A glutamine in a loop, flanked by hydrophobic strand residues, is the landmark of this site on the molybdopterin synthase sulfur carrier subunit from Microbulbifer. The binder is an antibody Fv, and its heavy chain (HC) and light chain (LC) are each numbered sequentially. Every structure and outcome here comes from computational prediction, and none has been checked by experiment.

Target sequence: MVKVLFFARLRQQLGMGEMILEDFSGSLSELRKTLCEQHPDWSPHLQRDDIRMALNQELAETGAQVEAGDEVAFFPPVTGG

Starting design: VH: QVQLQESGPGLVKPSETLSLTCTVSGFFLFVSRIHWVRQAPGKGLEWLGVIDGDGEPHYNTPFTSRLTISVDTSKNQFSLKLSSVTAADTAVYYCARSRAFRLDHWGQGTLVTVSS VL: EIVLTQSPDFQSVTPKEKVTITCRASQSIGRNLHWYQQKPDQSPKLLIKHASTLQSGIPSRFSGSGSGTDFTLTINSLEAEDAATYYCQQESGNLITFGQGTKLEIK

Modelled complex:
Amino acid sequence: MVKVLFFARLRQQLGMGEMILEDFSGSLSELRKTLCEQHPDWSPHLQRDDIRMALNQELAETGAQVEAGDEVAFFPPVTGG
Amino acid sequence: QVQLQESGPGLVKPSETLSLTCTVSGFFLFVSRIHWVRQAPGKGLEWLGVIDGDGEPHYNTPFTSRLTISVDTSKNQFSLKLSSVTAADTAVYYCARSRAFRLDHWGQGTLVTVSS
Amino acid sequence: EIVLTQSPDFQSVTPKEKVTITCRASQSIGRNLHWYQQKPDQSPKLLIKHASTLQSGIPSRFSGSGSGTDFTLTINSLEAEDAATYYCQQESGNLITFGQGTKLEIK
Repeated sequence: MVKVLFFARLRQQLGMGEMILEDFSGSLSELRKTLCEQHPDWSPHLQRDDIRMALNQELAETGAQVEAGDEVAFFPPVTGG
Repeated sequence: QVQLQESGPGLVKPSETLSLTCTVSGFFLFVSRIHWVRQAPGKGLEWLGVIDGDGEPHYNTPFTSRLTISVDTSKNQFSLKLSSVTAADTAVYYCARSRAFRLDHWGQGTLVTVSS
Repeated sequence: EIVLTQSPDFQSVTPKEKVTITCRASQSIGRNLHWYQQKPDQSPKLLIKHASTLQSGIPSRFSGSGSGTDFTLTINSLEAEDAATYYCQQESGNLITFGQGTKLEIK
């Protein structure tokens, strides 16, 4: 299983801060696509070009591979700390 | 090198507020979650709560009325406040970082004694 | 709330023996169970994640098994330094619970 987290205004826009995917393996870009297929109303928010990703609490690019037991976070650009 | 270190007074009087700080380094704080766990002398581990980088805490049910967990990302610090303490709150207090579903890094712990 | 019940609470053990500790969950948690070792006056240390996967740096004499509600930690050939208290742990809905612990002492 993979834990998926949403932070900042993305959490509010999607209406949830976390979810579990039971049987996922693939890239971060494939994960985002899968989430938008399951939740079509998320696409305007989650598919924005400026959404950042972290894999196991480290910033990651869309090609990074996700495996069972991993944690993925999606968040918008964070300014002003 | 992930590091967590608890600090605070070792002695607190009954009915007062216990106040602890966890100072962290070596990981991206915004997307991290920090847990507080305590252990009374000779007893087992008791989970108190968690906070994420957004500052959203979740508390174990028995502590919801007395416990406040907070974060100051500018100082790399997480805080715990437990009000109205009694001798039953005497314990070693740990902070720990979670990774997915497990706690993979723990601080050294700090003993807090509530004088009776 | 998910309750984790360990067995036994305490066990006196002899070096080189095989030791088995159990953890039972009050409802199915899949494989989302983790084991910790705590030596006297030390912080807990993660041993096994996801029921059966050894954490990096943990000796191969430790193993874990189980899924659903019944889980087992095994020390295949006990060493003196394995005298410690062992805890199982799970997370569900942002809530963490620990088993009550199993203390192993050398006889």

At the start, HC V31 lies among that glutamine, Q57, and the target's F7, A54, A73 and F75. Charged antibody residues meet target K3 and R11.

## Design 1: LC E91A

LC E91, in CDR-L3, forms a salt bridge with target K3 and lies near the like charge of target E18. With alanine here, the design is a far poorer predicted binder. It cannot be placed reliably on the target, so the missing salt bridge is only a possible cause.

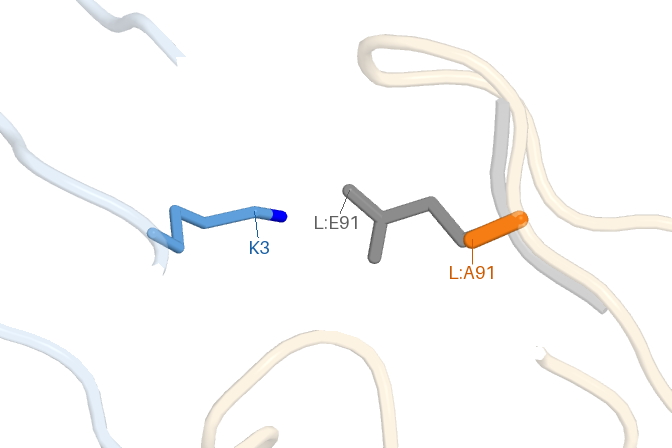
LC E91A is overlaid on the earlier pose beside target K3, with the old side chain gray, the new one orange and the target blue. Dashes in these pictures mark polar contacts in a single prediction; only those that persist from model to model count as bonds in the text.

## Design 2: HC R99L

Leucine replaces a CDR-H3 arginine that rests against target N56, removing a positive charge. The result is a much poorer predicted binder than the start. No dependable pose emerges to show why.

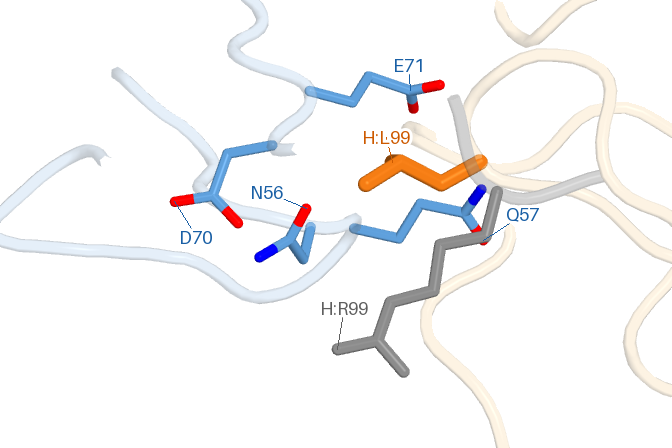
HC R99L is overlaid on the earlier pose with target N56, Q57, D70 and E71.

## Design 3: HC V31I

HC V31, in CDR-H1, touches target F7, A54, Q57, A73 and F75, and isoleucine lengthens it by one carbon. This makes a poorer predicted binder. The space may be too tight, although the pose is too uncertain to confirm that.

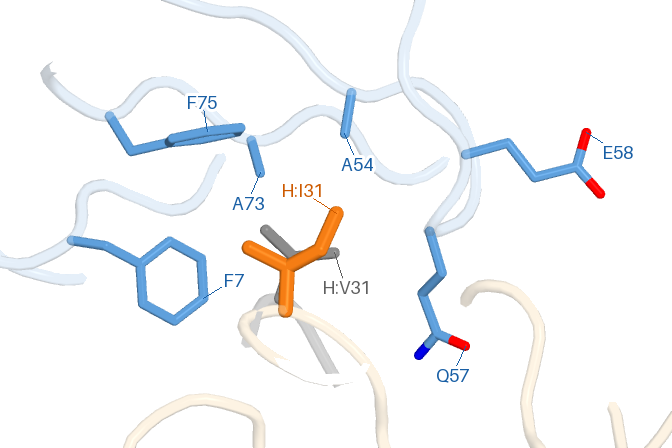
HC V31I is shown among target F7, A54, Q57, E58, A73 and F75.

## Design 4: HC F101L

The ring of HC F101, in CDR-H3, lies against target M1, K3 and I20. Exchanging it for leucine gives a far poorer predicted binder. The complex is left ill defined, so the contacts offer no explanation, and the start remains the best design so far.

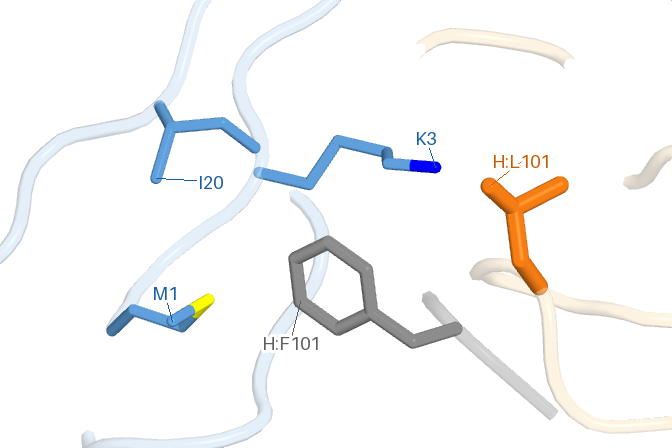
HC F101L is overlaid on the earlier pose with target M1, K3 and I20.

## Design 5: HC D52S

In CDR-H2, HC D52 touches target F7 and forms a salt bridge with target R11. The serine version is a better predicted binder and becomes the best design so far.

Serine keeps the F7 contact without the salt bridge. HC D54 stops leaning on R11 but retains its own salt bridge to it, and HC A100 loses a backbone hydrogen bond to target K3. These losses do not explain the gain, though removing one of two nearby aspartates may ease repulsion within the loop.

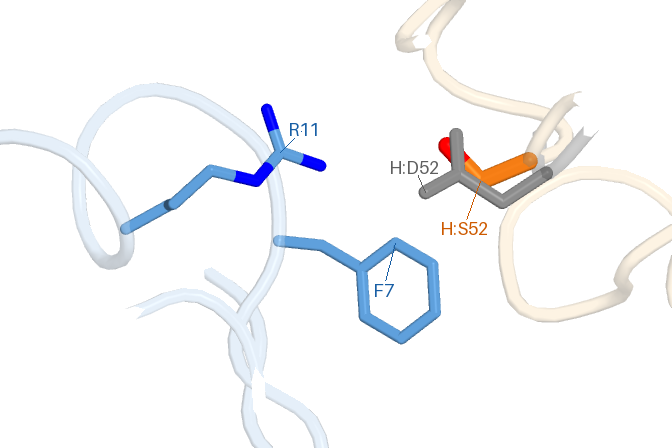
HC D52S is shown with target F7 and R11.

## Design 6: HC V31I

With HC S52 in place, isoleucine again replaces HC V31, which now touches target F7, Q57, A73 and F75. Predicted binding is about the same, and valine stays. Isoleucine loses A73, while HC F28 parts from target L59 and HC R102 loses its hydrogen bond to the target G69 backbone. The extra carbon appears to find nothing useful to fill.

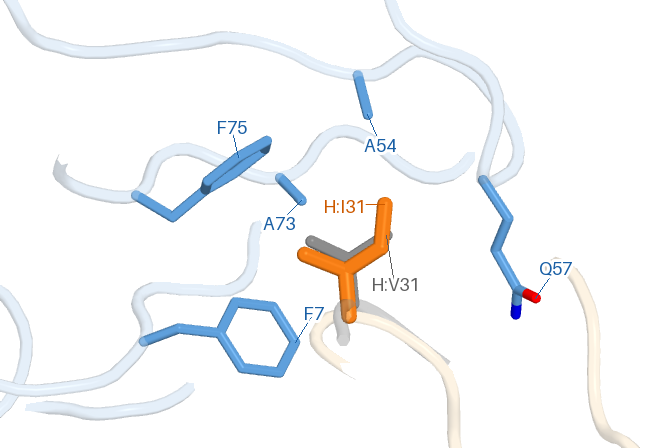
HC V31I is shown with target F7, A54, Q57, A73 and F75.

## Design 7: HC R99L

HC R99 still rests against target N56, and leucine is now tried alongside HC S52. This design is a far better predicted binder, and the mutation is carried forward.

Leucine contacts target N56, Q57 and E71. Around it, HC F28 gains a backbone-to-backbone hydrogen bond with Q57, HC R97 settles against Q57, and HC A100 recovers its bond to target K3, although HC S32 loses its bond to Q57. Polar side chains have carbon stems, and leucine probably fits against these in a way that seats the neighboring loops better. Only HC D52S separates this sequence from design 2, so a mutation's predicted effect can reverse with its background.

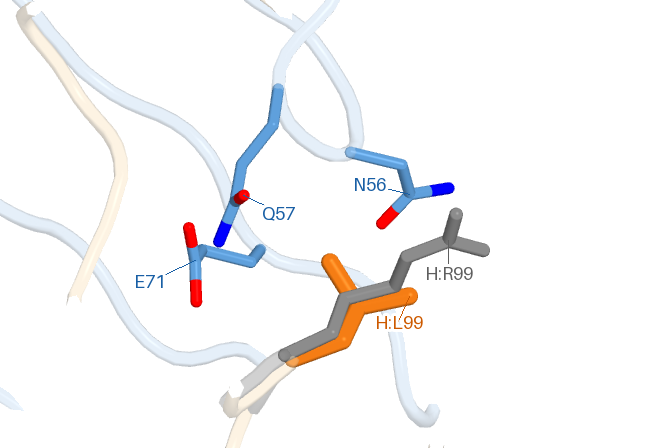
HC R99L is shown with target N56, Q57 and E71.

## Design 8: HC E56Y and L99R

Tyrosine replaces HC E56, a CDR-H2 residue that lies along target R11 and forms a salt bridge with it. HC L99, touching target N56, Q57 and E71, returns to arginine. Together they make a much poorer predicted binder.

Tyrosine stays against R11 without the charge pairing, and arginine reaches only N56. HC F30 gains contact with target F7, but the backbone bonds from HC F28 to Q57 and HC A100 to target K3 disappear. Undoing design 7 is the likely cause, though tyrosine's share is not isolated.

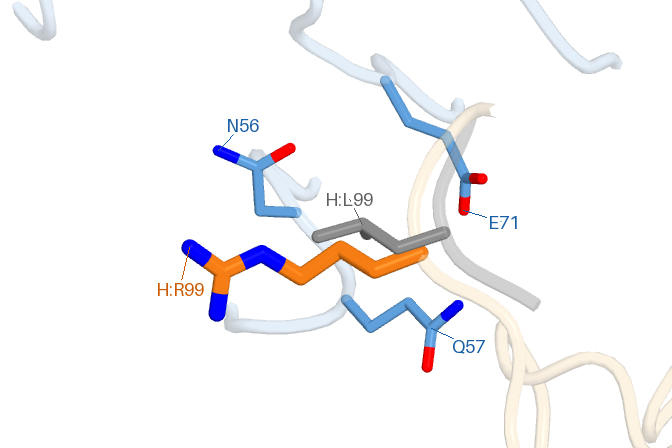
HC L99R is shown with target N56, Q57 and E71.

## Design 9: HC V31I

In the best design so far, with HC S52 and L99, HC V31 still meets target F7, Q57, A73 and F75. Isoleucine here yields a poorer predicted binder.

The A73 contact goes again. HC S32 and R97 gain hydrogen bonds to Q57, but HC F28 loses its backbone bond there and HC F30 leaves F75. The larger side chain seems to nudge CDR-H1, at a cost that depends on its surroundings.

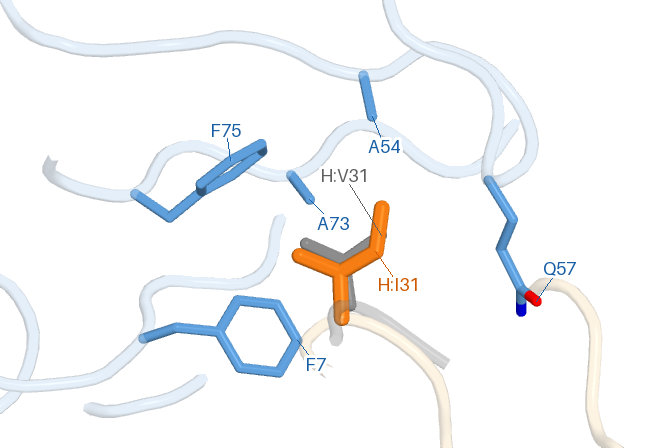
HC V31I is shown amid target F7, A54, Q57, A73 and F75.

## Design 10: HC S32L

HC S32, in CDR-H1, now only grazes target Q57. Changing it to leucine produces a poorer predicted binder. Leucine hardly engages Q57 either. HC F30 gains contact with target F7 and HC R97 a hydrogen bond to Q57, but the HC F28 backbone bond is lost again, suggesting that added bulk disturbs the loop's fit.

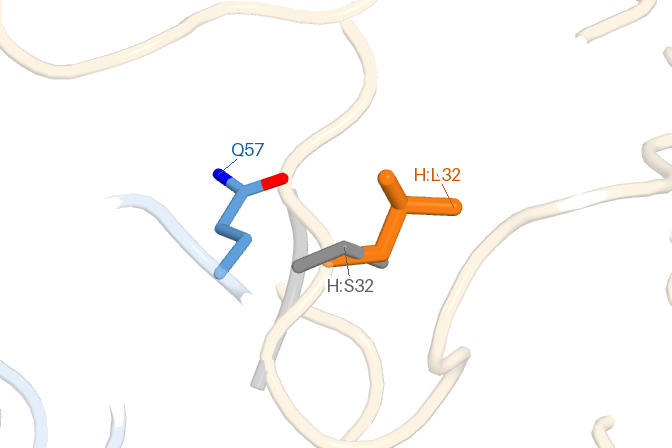
HC S32L is shown beside target Q57.

## Design 11: HC R33H and F101T

HC R33, in CDR-H1, touches target L5 and forms a salt bridge with target E71, close to the like charge of target K3. It becomes histidine, while HC F101, against target M1, K3 and I20, becomes threonine. The pair leaves predicted binding essentially unchanged and is not kept.

Histidine contacts target L5 and F7, and threonine just brushes M1 and K3. The new F7 contact and reduced repulsion may offset the lost salt bridge and ring, but the two effects cannot be separated.

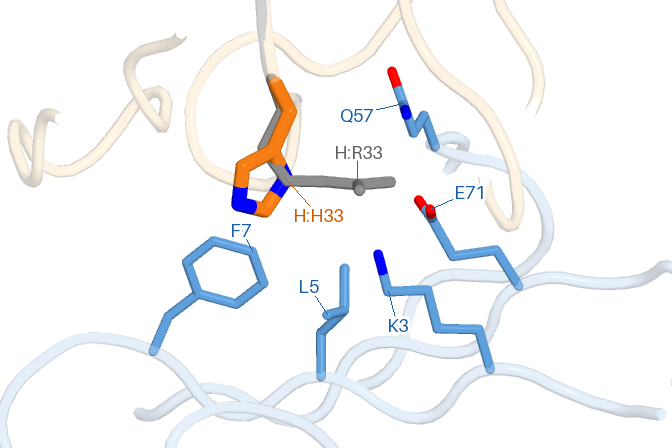
HC R33H is shown with target K3, L5, F7, Q57 and E71.

## Design 12: HC E56F

Phenylalanine replaces HC E56, which lies against target R11 and pairs with its charge. The design is a comparable predicted binder, so glutamate stays. The ring also rests on R11, and since aromatic faces interact well with arginine, this may compensate for the salt bridge.

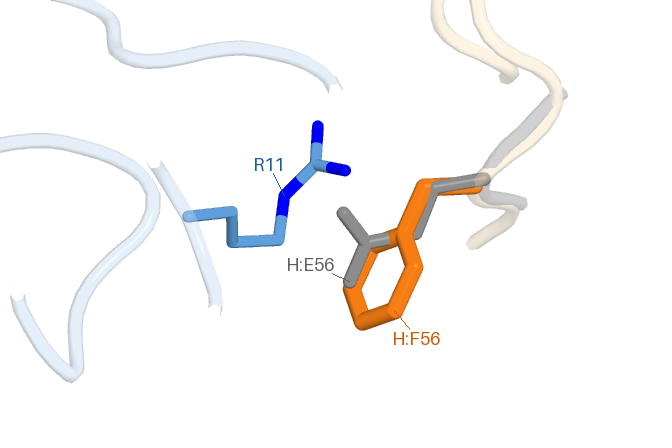
HC E56F is shown beside target R11.

## Design 13: HC E56F and S98I

The same replacement of HC E56, next to target R11, is combined with isoleucine at HC S98, a CDR-H3 residue whose backbone hydrogen-bonds to target Q57. A better predicted binder results, and both mutations are carried forward.

HC F56 lies against R11, and HC I98 keeps the backbone bond. HC S52 gains a hydrogen bond to R11, while HC F30 leaves target F75. Because E56F alone makes little difference, the gain points to S98I, at least in this pairing. Isoleucine adds no target contact, so it may act by shaping the loop.

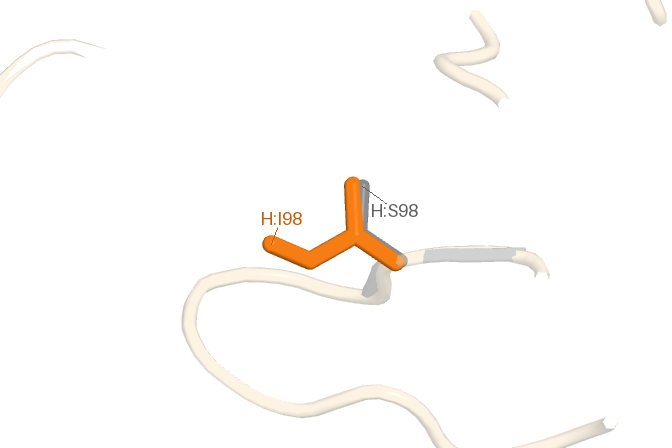
HC S98I is shown with no target residue near enough to draw.

## Design 14: LC E91V

LC E91 still pairs with target K3 near the negative charge of target E18. With valine, the design is neither a better nor a poorer predicted binder, and glutamate is retained.

Valine makes no consistent target contact, while HC F30 picks up target A8. Losing an attraction and a repulsion together may roughly balance. The salt bridge looks dispensable here, so the drop in design 1 could reflect either alanine's smaller size or the earlier background.

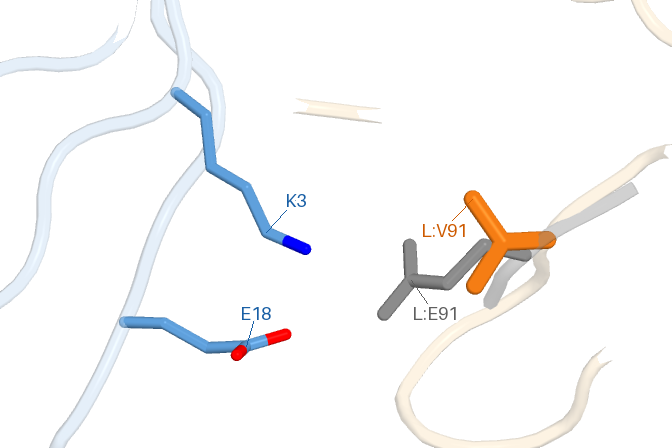
LC E91V is shown with target K3 and E18.

## Design 15: HC F56I

Isoleucine replaces the HC F56 ring that rests on target R11. Predicted binding holds roughly level, and phenylalanine stays. Isoleucine scarcely reaches R11, and HC S52 loses its hydrogen bond to it, which suggests that neither interaction contributes much.

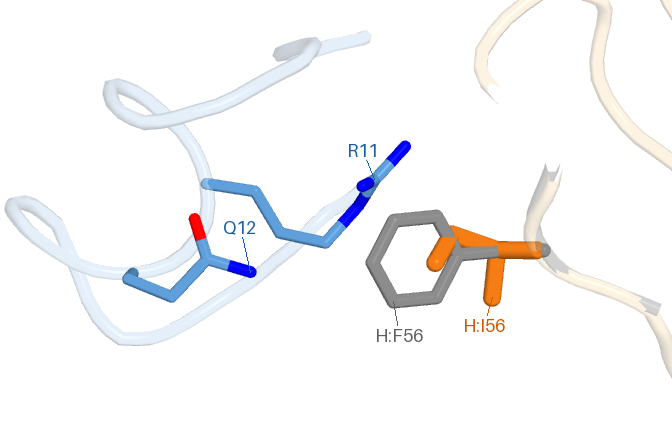
HC F56I is shown with target R11 and Q12.

## Design 16: HC R33V and R97N

Valine replaces HC R33, which touches target L5 and pairs with target E71 near K3. Asparagine replaces HC R97, which leans on target Q57 from CDR-H3. This combination is a far poorer predicted binder.

Valine only skims L5 and Q57, and asparagine hydrogen-bonds to Q57. HC F30 gains contact with target F7 and F75, and HC S52 with F7, but HC R102 loses its bond to target G69. Lost contacts at HC 33, a shifted CDR-H3 or both could be responsible.

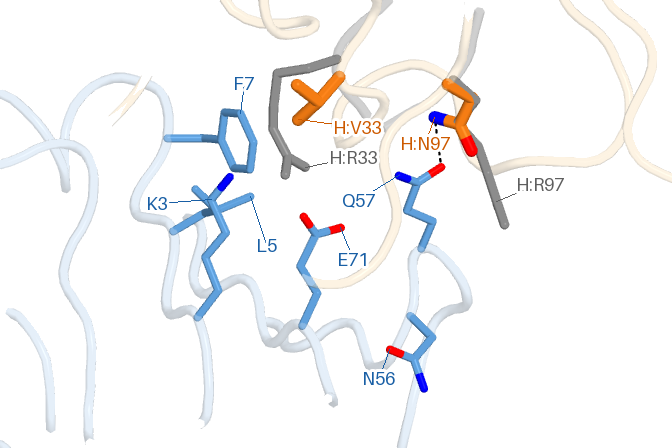
HC R33V and R97N are shown with target K3, L5, F7, N56, Q57 and E71.

## What the predictions favor

The best overall is design 13, a far better predicted binder than the start, with a confidently modelled interface. It carries HC D52S, E56F, S98I and R99L, and its LC is unchanged.

Final design: VH: QVQLQESGPGLVKPSETLSLTCTVSGFFLFVSRIHWVRQAPGKGLEWLGVISGDGFPHYNTPFTSRLTISVDTSKNQFSLKLSSVTAADTAVYYCARILAFRLDHWGQGTLVTVSS VL: EIVLTQSPDFQSVTPKEKVTITCRASQSIGRNLHWYQQKPDQSPKLLIKHASTLQSGIPSRFSGSGSGTDFTLTINSLEAEDAATYYCQQESGNLITFGQGTKLEIK

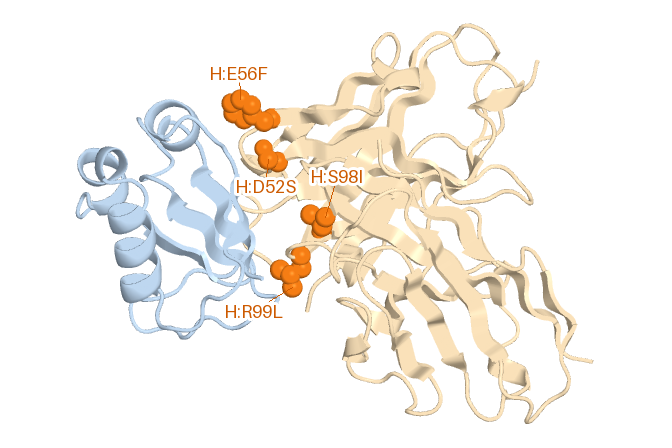
The final complex is shown with the target pale blue, the binder pale orange and side chains that differ from the start as orange spheres.

The predictions favor a close fit around target Q57, held by backbone hydrogen bonds from HC F28 and I98 and flanked by HC V31, R97 and L99. Leucine at HC 99 brings the largest gain, but only once serine occupies HC 52. Isoleucine is favored at HC 98 alongside HC F56. The hydrophobic patch of target F7, L59, A73 and F75 is covered by the ring of HC F28 and a compact valine at HC 31. Extra bulk at HC 31 or 32 is best avoided, since it never helps and can displace the F28 backbone bond.

Individual salt bridges appear less decisive. At target R11, HC D54 supplies the opposite charge, HC 52 does better as a small neutral residue, and HC 56 tolerates acidic, aromatic or aliphatic side chains. Near target K3, L5 and E71, the favored designs keep a side chain at HC 33 large enough to lie against L5, and shortening HC 33 and 97 together is costly. Phenylalanine at HC 101 and glutamate at LC 91 remain the safer choices: replacements are tolerated in later backgrounds, but none improves predicted binding.